Reshaping a nanobody against the Rickettsia protein RP497

The target was RP497, an uncharacterized HTH-type transcriptional regulator from Rickettsia prowazekii.

Target sequence: MGRKNDIIQKIDSFIGQKIYSLRLAKGLSRQQLAEVIDVTHQQLQKYEKAINRISVGRLVLIAEALDRNIDYFFEGLEEANKPQPVHTQHQRMCIEVSRNFMKINSTEEQQAINNLVKCLAGKEKLKTNV

Starting nanobody, numbered sequentially rather than by an antibody scheme: EVQLVESGGGVVQPGGSLRLSCAASGFIFKVVIMYWYRQAAGIERELIASILGKSITKYVDSVKGRFTISRDNSENTMYLQMNSLRAEDTGLYYCARRDLASSSSSYSSVSGIFYWGQGTLVTVSS

The two are predicted to dock like this:
Amino acid sequence: MGRKNDIIQKIDSFIGQKIYSLRLAKGLSRQQLAEVIDVTHQQLQKYEKAINRISVGRLVLIAEALDRNIDYFFEGLEEANKPQPVHTQHQRMCIEVSRNFMKINSTEEQQAINNLVKCLAGKEKLKTNV
Amino acid sequence: EVQLVESGGGVVQPGGSLRLSCAASGFIFKVVIMYWYRQAAGIERELIASILGKSITKYVDSVKGRFTISRDNSENTMYLQMNSLRAEDTGLYYCARRDLASSSSSYSSVSGIFYWGQGTLVTVSS
Repeated sequence: MGRKNDIIQKIDSFIGQKIYSLRLAKGLSRQQLAEVIDVTHQQLQKYEKAINRISVGRLVLIAEALDRNIDYFFEGLEEANKPQPVHTQHQRMCIEVSRNFMKINSTEEQQAINNLVKCLAGKEKLKTNV
Repeated sequence: EVQLVESGGGVVQPGGSLRLSCAASGFIFKVVIMYWYRQAAGIERELIASILGKSITKYVDSVKGRFTISRDNSENTMYLQMNSLRAEDTGLYYCARRDLASSSSSYSSVSGIFYWGQGTLVTVSS
């Protein structure tokens, strides 16, 4: 089994949720859909929860069984993958500082600010013997 | 290459029975939702029944309790058992499946594009 990355796992989760939602909208149990596509209901549950990756061939069979063009399972994928920022207070401050730094048009002013940040970051060394 | 061939139509008296068959080829029959439609003269085709898998069936109210849809996945054949036939059941009976590959790609769109058989005529007359 290969190593998962965050992008692929998000895609698997998106497709799994689409299968789950459409199956419920059609009024089908997992057992009913699993029987039609010749898998166990446990395997179908793993597809819906993205515990197991679904092959393209099996997704085609699910699309046929649920009477939907396969494109349904990918619609909205890019919007679902946009990060919703959940930032700590520290992370929010870092983002704000970076954004404000980028608005400064003078390279000399940017360098001066960066030199100040370096000096303040190094200040910790000056406090070490108290 | 999708082919659907209906058979079993004929002339029957009110209260009688007929069994229609639909032979299918060119696709993986067992996973596809199969449909029966009928068309009376001068009227649009109407859906009367559908089947998914062996037993997940739906019927329009006018045939519920009188018609039974079934399928034999080993023979790639769908059936319609029609009992207690009435004059209003007269028409051409079609088997169909949706053409999902040529349909709209939008989640919110439902294509009316189907593969159709040639139809089998059912006449209910005294």

All structures and binding changes described here were computed predictions, not experimental observations.

In trial 1, I33A weakened the predicted association with the target relative to the starting design. Ile33, in the binder's CDR1 loop, had rested against target Asp67. With alanine, the binder could not be placed reliably, so a lone methyl group may have been too little to support that contact. The swap was dropped.

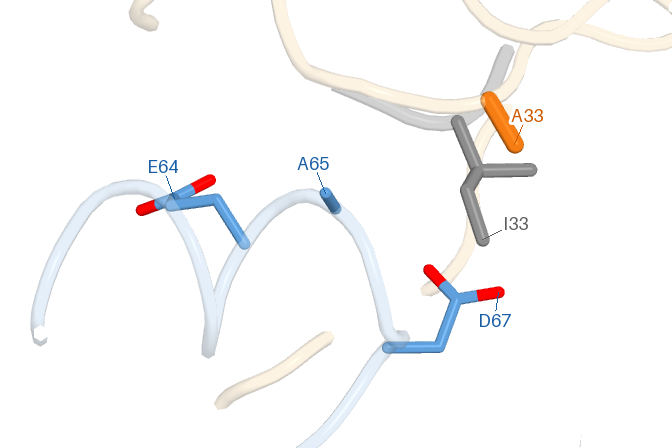
I33A beside target Glu64, Ala65 and Asp67, with the old side chain gray, the new one orange and target residues blue. Dashes in these pictures mark polar contacts in a single prediction; only those that persist from model to model count as bonds in the text.

Trial 2 tested V32S, and predicted binding went up slightly. Val32 in CDR1 had only grazed Glu64 on a target helix, whereas serine hydrogen-bonded to it. A hydroxyl suits a carboxylate, which may explain the gain, although the binder also shifted and its Lys30 lost a salt bridge to target Asp38. This became the best design so far.

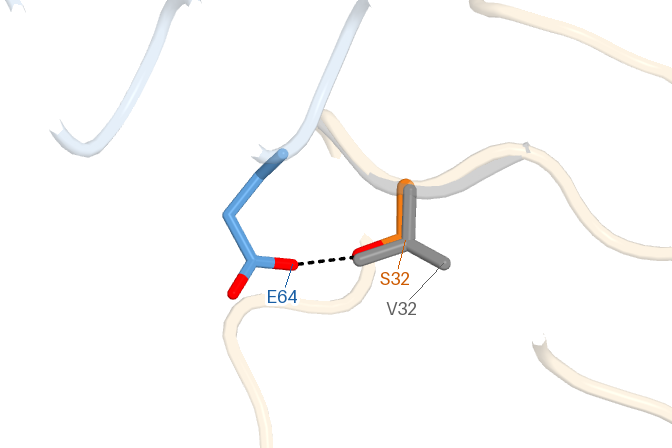
V32S beside target Glu64, with the old binder laid onto the new pose.

Carrying S32A, I33S, R98P and V110S in trial 3, the binder was about unchanged in predicted binding. Ala32 gave up the hydrogen bond to target Glu64, Ser33 only brushed the surface, and Pro98 in CDR3 lay against target Asp67 without arginine's salt bridge. Position 110 stayed unengaged. In the shifted pose, binder Arg97 gained a salt bridge to Asp67 and a hydrogen bond to the Glu64 backbone, perhaps offsetting the losses. None of the swaps was kept.

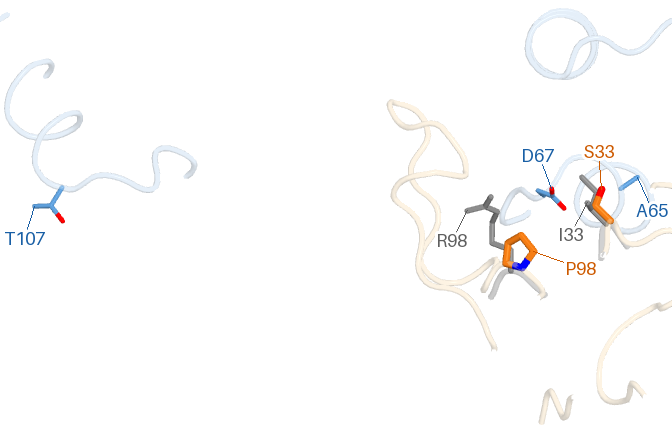
I33S and R98P with target Ala65, Asp67 and Thr107.

In trial 4, S32V, I33R, A101S and V110S were predicted to render the binder less potent than the best design so far. Val32 lost the hydrogen bond to target Glu64, and Arg33 hardly reached target Asp67 despite their opposite charges. Contacts at binder positions 101 and 110 changed little. The pose moved, loosening the packing of binder Val31 and bringing binder Arg98 near the target's likewise positive Lys26 and Arg68. No single swap could be blamed.

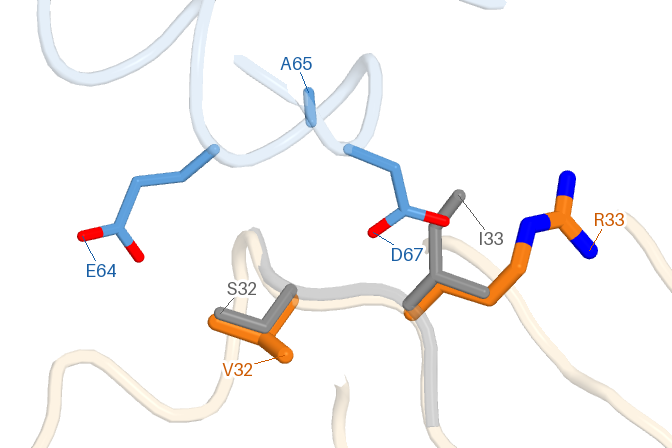
I33R and S32V with target Glu64, Ala65 and Asp67.

Trial 5 offered a look at S108Y, which did not appreciably move predicted binding. Ser108 in CDR3 had made no lasting contact, while the tyrosine lay against target Ser98, Arg99 and Met102. Binder Lys30 regained its salt bridge, but binder Glu44 approached the similarly charged target Glu108. Added contact did not amount to a better design, and serine stayed.

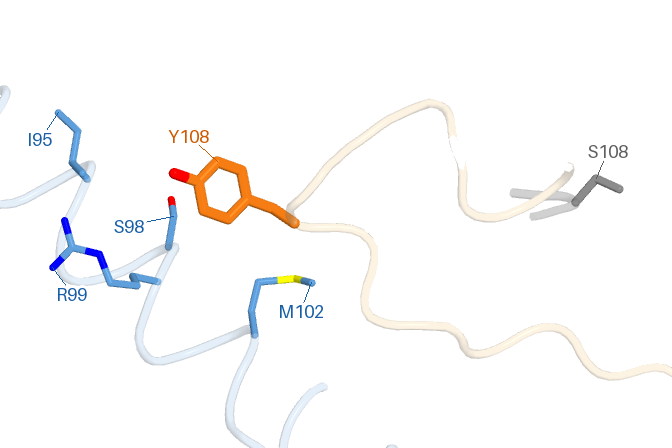
S108Y with target Ile95, Ser98, Arg99 and Met102, the old binder overlaid on the new pose.

Introducing L100Q in trial 6 lowered the predicted affinity. Leu100 in CDR3 had nestled against target Glu64, Asp67 and Arg68, with a backbone hydrogen bond to Asn69. Glutamine kept that bond and added hydrogen bonds to Asp67, but left Glu64, and the shifted pose put binder Arg98 near target Lys26 and Arg68. Charge repulsion and the cost of stripping water from an amide may have outweighed the new bonds.

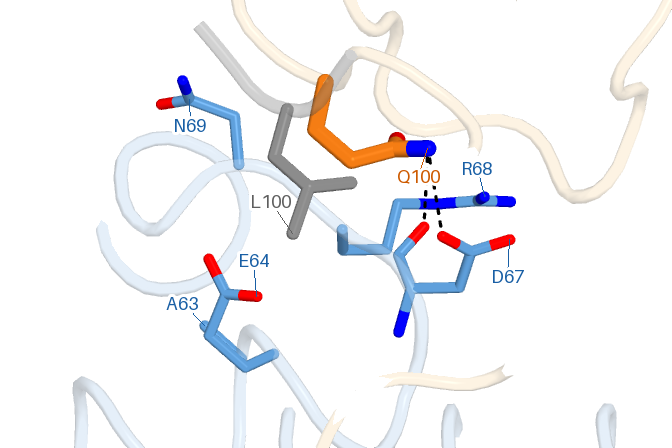
L100Q with target Ala63, Glu64, Asp67, Arg68 and Asn69.

Relative to the best design so far, G53M, Y107S, S111H and I113G in trial 7 greatly weakened the predicted association. No reliable complex emerged. Of the replaced residues, only Gly53 in CDR2 had been in even light contact, with target Val36, while the three in CDR3 had no steady partner. Methionine might have crowded the interface, but altered loop shape was also possible.

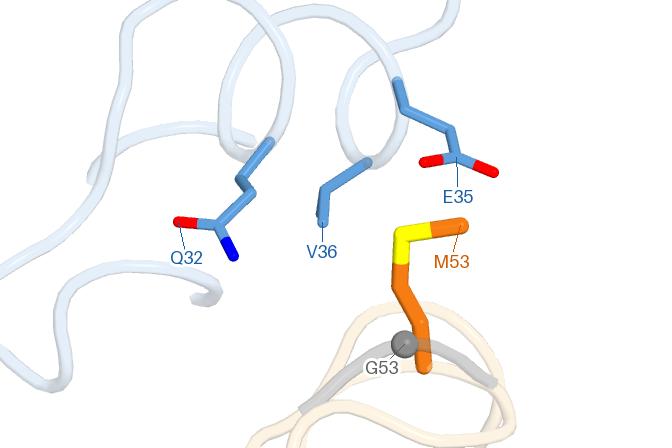
G53M with target Gln32, Glu35 and Val36.

Trial 8 tested L52S, and predicted binding went down sharply. Leu52 in CDR2 had covered a nonpolar patch formed by target Leu28, Val36 and Ala65. With a small, polar serine there, the binder found no dependable position. Because this swap came alone, it suggested that covering the patch was central to the interface.

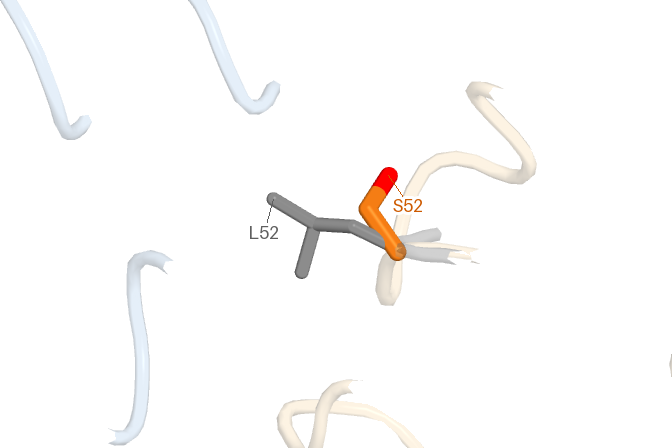
L52S, with the old binder laid onto the new pose and no target residue near enough to draw.

Carrying A101G, Y107G, V110S and F114V in trial 9, the binder was impaired in modelled binding. These CDR3 positions had offered little direct contact. Gly107 gained a backbone hydrogen bond to target Arg68, and other new contacts appeared, but binder Val31 came away from target Glu64. The contacts did not clearly explain the decline, though two new glycines may have made the loop costlier to order.

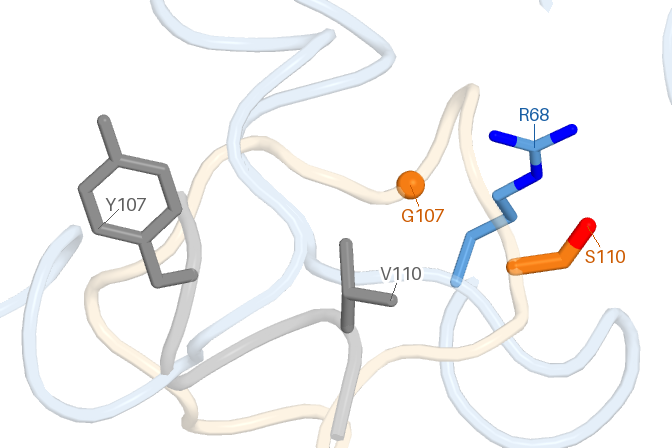
Y107G and V110S with target Arg68, the old binder overlaid on the new pose.

In trial 10, I28L was predicted to leave the binder about as potent as the best design so far. This CDR1 side chain moved from target Leu61 to target Glu64 as the pose shifted. Binder Lys30 recovered its salt bridge and binder Ser109 met target Arg68, without a net benefit. The two similarly sized nonpolar residues seemed interchangeable, and isoleucine stayed.

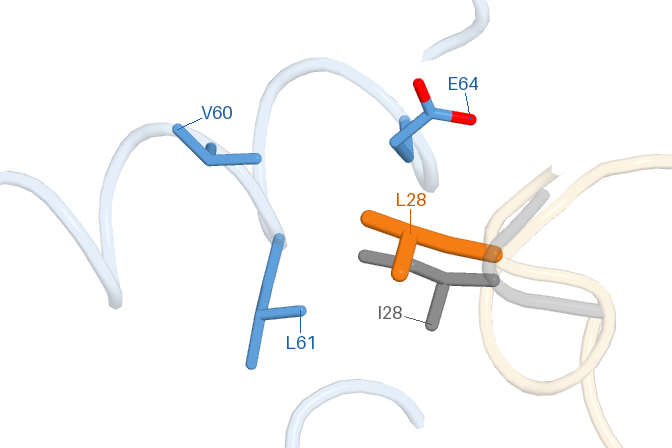
I28L with target Val60, Leu61 and Glu64.

Trial 11 offered a look at R97H, R98N, Y107E and V110G, which severely impaired predicted binding. Binder Arg97 and Arg98 had formed salt bridges with target Glu64 and Asp67, respectively, while the other two positions had no steady contact. No credible pose remained. Removing two positive charges that faced an acidic surface was a plausible cause, though the swaps were not separated.

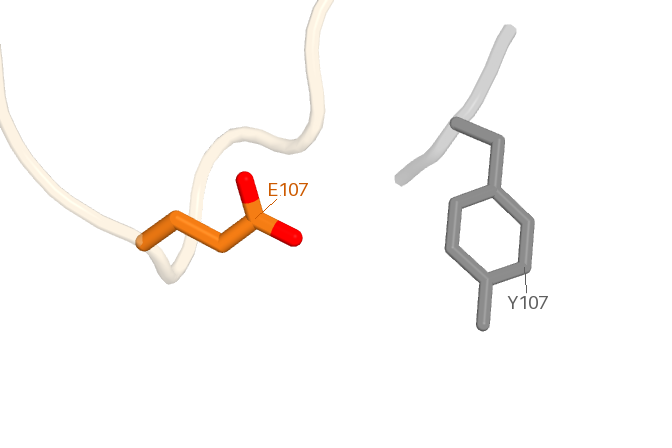
Y107E, with the old binder laid onto the new pose and no target residue near enough to draw.

Introducing I33V in trial 12 raised the predicted affinity. Valine sat against target Asp67 just as isoleucine had, so the contacts did not explain the gain. One possibility was that a branched, nonpolar side chain shorter by one carbon fitted more comfortably while retaining bulk that alanine lacked. The best design so far now carried V32S and I33V.

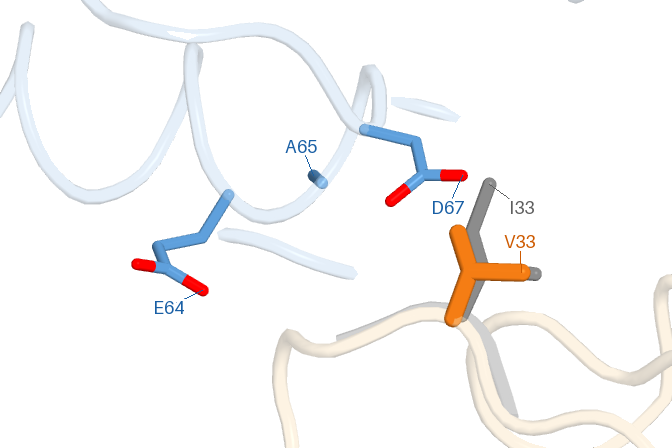
I33V with target Glu64, Ala65 and Asp67.

Relative to that design, I28L, A101S, S106Y and V110P in trial 13 slightly strengthened the predicted association. Binder position 28 again traded target Leu61 for Glu64, and Ser101 made a backbone hydrogen bond to target Asn69, which alanine had only skimmed. Binder Tyr106 and Pro110 made no lasting contact, although proline might have stiffened CDR3. The gain belonged to the group, and all four swaps entered the best design so far.

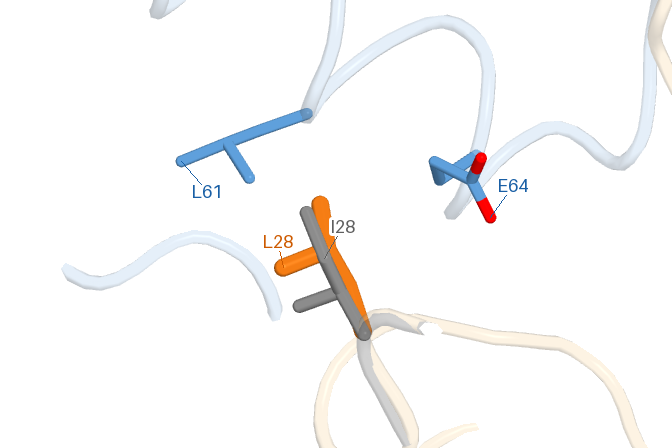
I28L with target Leu61 and Glu64.

Trial 14 tested L28P, S32V, S101A and S105P, and predicted binding went down. Pro28 lost contact with target Glu64, Val32 lost the hydrogen bond to it, and binder Val31 lost its packing against target Leu61 and its backbone bond to target Ala65. Ala101 kept the backbone bond to target Asn69, which therefore did not require serine. Pro105 gained contacts with target Arg68, Asp71, Tyr72 and Glu75, apparently too little to repay the disruption in CDR1.

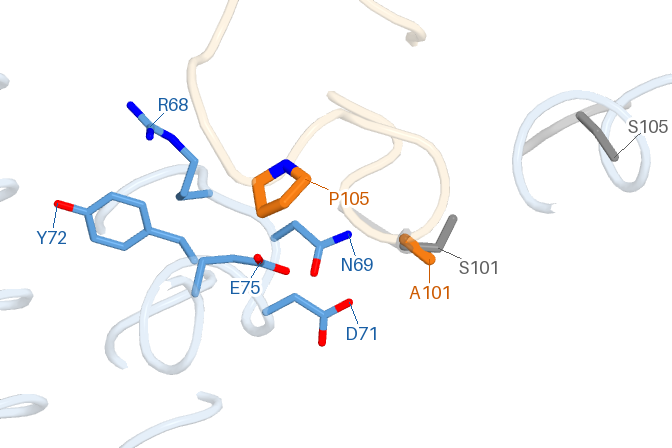
S105P and S101A with target Arg68, Asn69, Asp71, Tyr72 and Glu75, the old binder overlaid on the new pose.

Carrying V33T in trial 15, the binder was impaired in predicted binding compared with the best design so far. Threonine gave up valine's contact with target Asp67 and only grazed target Ala65, from which binder Leu52 also withdrew. New contacts from binder Tyr106 and Tyr107 did not compensate. Since threonine resembles valine in shape, its polarity was the likely difficulty.

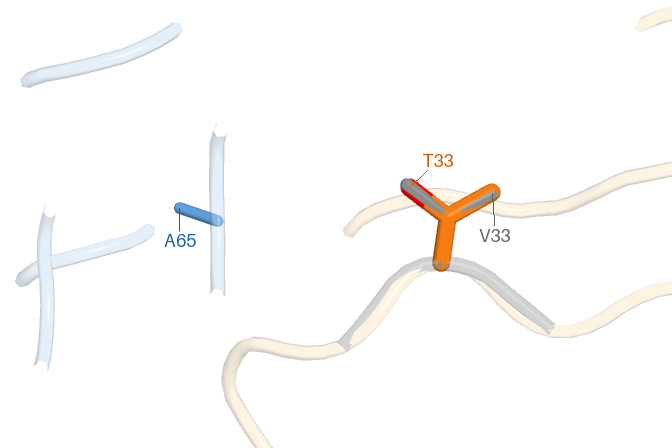
V33T beside target Ala65, with the old binder laid onto the new pose.

In trial 16, V31E, V33R, L52Y and S102R were predicted to render the binder far less potent. No trustworthy pose was found. Binder Val31 had fitted against target Val36, Leu61 and Glu64, and binder Val33 and Leu52 had also supplied packing, whereas Ser102 had scarcely met the target. Charge and extra bulk probably suited these close contacts poorly, but the individual effects were unknown.

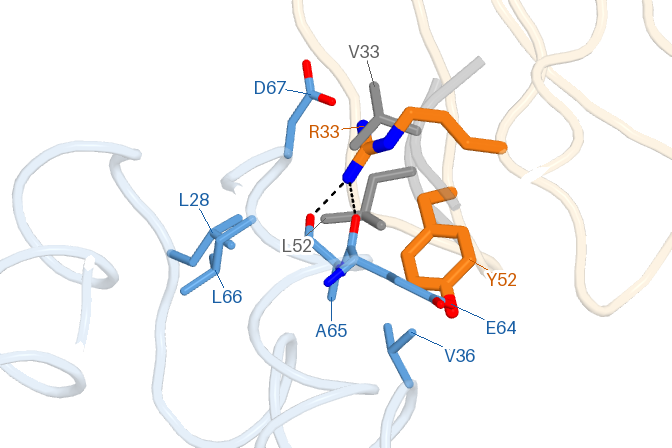
L52Y and V33R with target Leu28, Val36, Glu64, Ala65, Leu66 and Asp67.

Trial 17 offered a look at V31Y, L52W, S101L and S102N, which greatly impaired predicted binding. The binder again had no reliable placement. Its Val31 and Leu52 had both leaned on target Val36, so two large aromatic rings may have overfilled that space. The swaps at binder positions 101 and 102, beside target Asn69, could also have contributed.

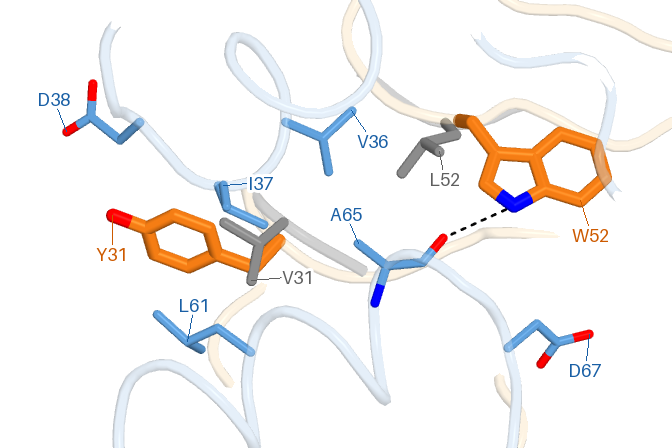
V31Y and L52W with target Val36, Ile37, Asp38, Leu61, Ala65 and Asp67, the old binder overlaid on the new pose.

Introducing K30H, V33N, I56Y and L100R in trial 18 lowered the predicted affinity drastically. Each replaced residue had a role: Lys30 paired with target Asp38, Val33 met target Asp67, Ile56 in CDR2 lay against target Leu28 and Gln32, and Leu100 sat beside target Arg68, where another arginine might be repelled. With no convincing pose, the loss could not be apportioned.

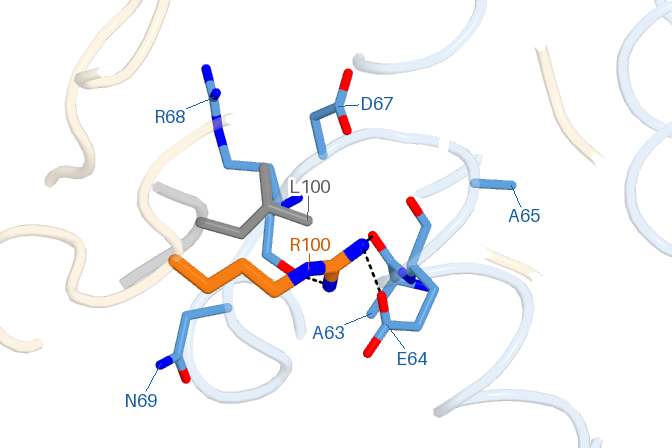
L100R with target Ala63, Glu64, Ala65, Asp67, Arg68 and Asn69, the old binder overlaid on the new pose.

Relative to the best design so far, R97N in trial 19 greatly weakened the predicted association. Binder Arg97 had formed a salt bridge with target Glu64, but the shorter, neutral asparagine held no steady contact, and binder Ser101 lost its bond to target Asn69. New hydrogen bonds from binder Ser103 and Ser105 to target Asp71 and Glu75 did not compensate. Arginine's charge and reach appeared important here.

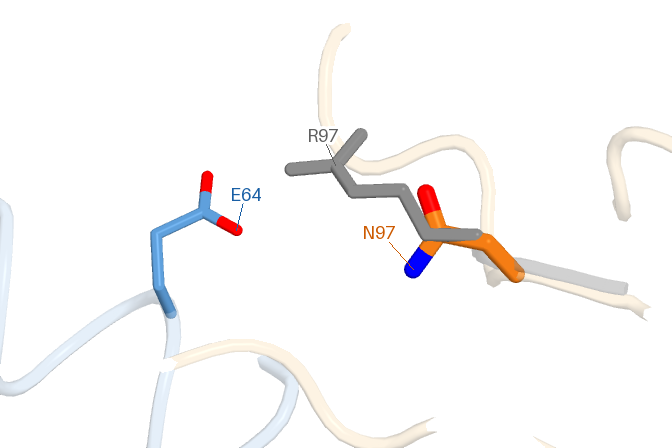
R97N beside target Glu64.

The overall best was the design from trial 13, carrying I28L, V32S, I33V, A101S, S106Y and V110P. It was predicted to bind far better than the starting nanobody, with moderate confidence in the modelled interface.

Final sequence: EVQLVESGGGVVQPGGSLRLSCAASGFLFKVSVMYWYRQAAGIERELIASILGKSITKYVDSVKGRFTISRDNSENTMYLQMNSLRAEDTGLYYCARRDLSSSSSYYSSPSGIFYWGQGTLVTVSS

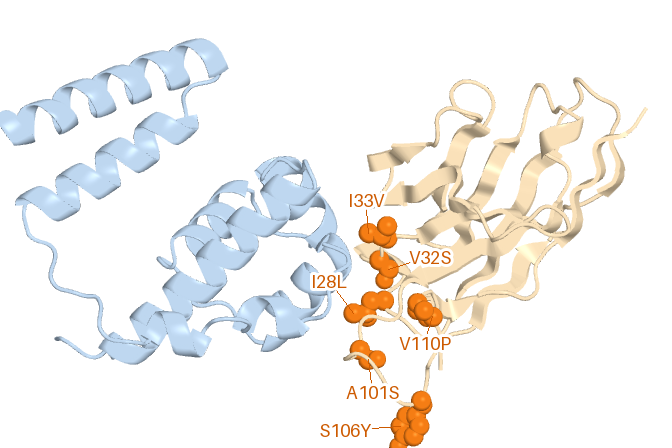
The whole final complex, with the target pale blue, the binder pale orange and side chains that differ from the start as orange spheres.

The predictions favored a binder that combined modest nonpolar side chains with well-placed partners for the target's acidic residues. Binder Val31, Leu52 and Ile56 covered the surface around target Leu28, Val36, Leu61 and Ala65, with the clearest evidence for leucine at 52. Target Glu64 was best served by arginine at binder position 97 and a small hydrogen-bonding serine at 32. Around target Asp67 to Asn69, the preferred binder residues were a compact nonpolar valine at 33 and leucine at 100, accompanied by a hydrogen bond from Tyr35, a salt bridge from Arg98 and backbone bonds from positions 100 and 101. The salt bridges from binder Lys30 and Arg98 seemed more negotiable than the one from Arg97.

The predictions argued against removing the charge at binder position 97, putting a small polar residue at 52, or making 100 polar. Alanine and threonine at 33 fared poorly, and serine there was tolerated in a combination that rearranged the contacts. Combinations placing charged or aromatic residues at 31 and 52 were strongly disfavored, and extra contacts from the middle of CDR3 did not make up for disturbing the central ones.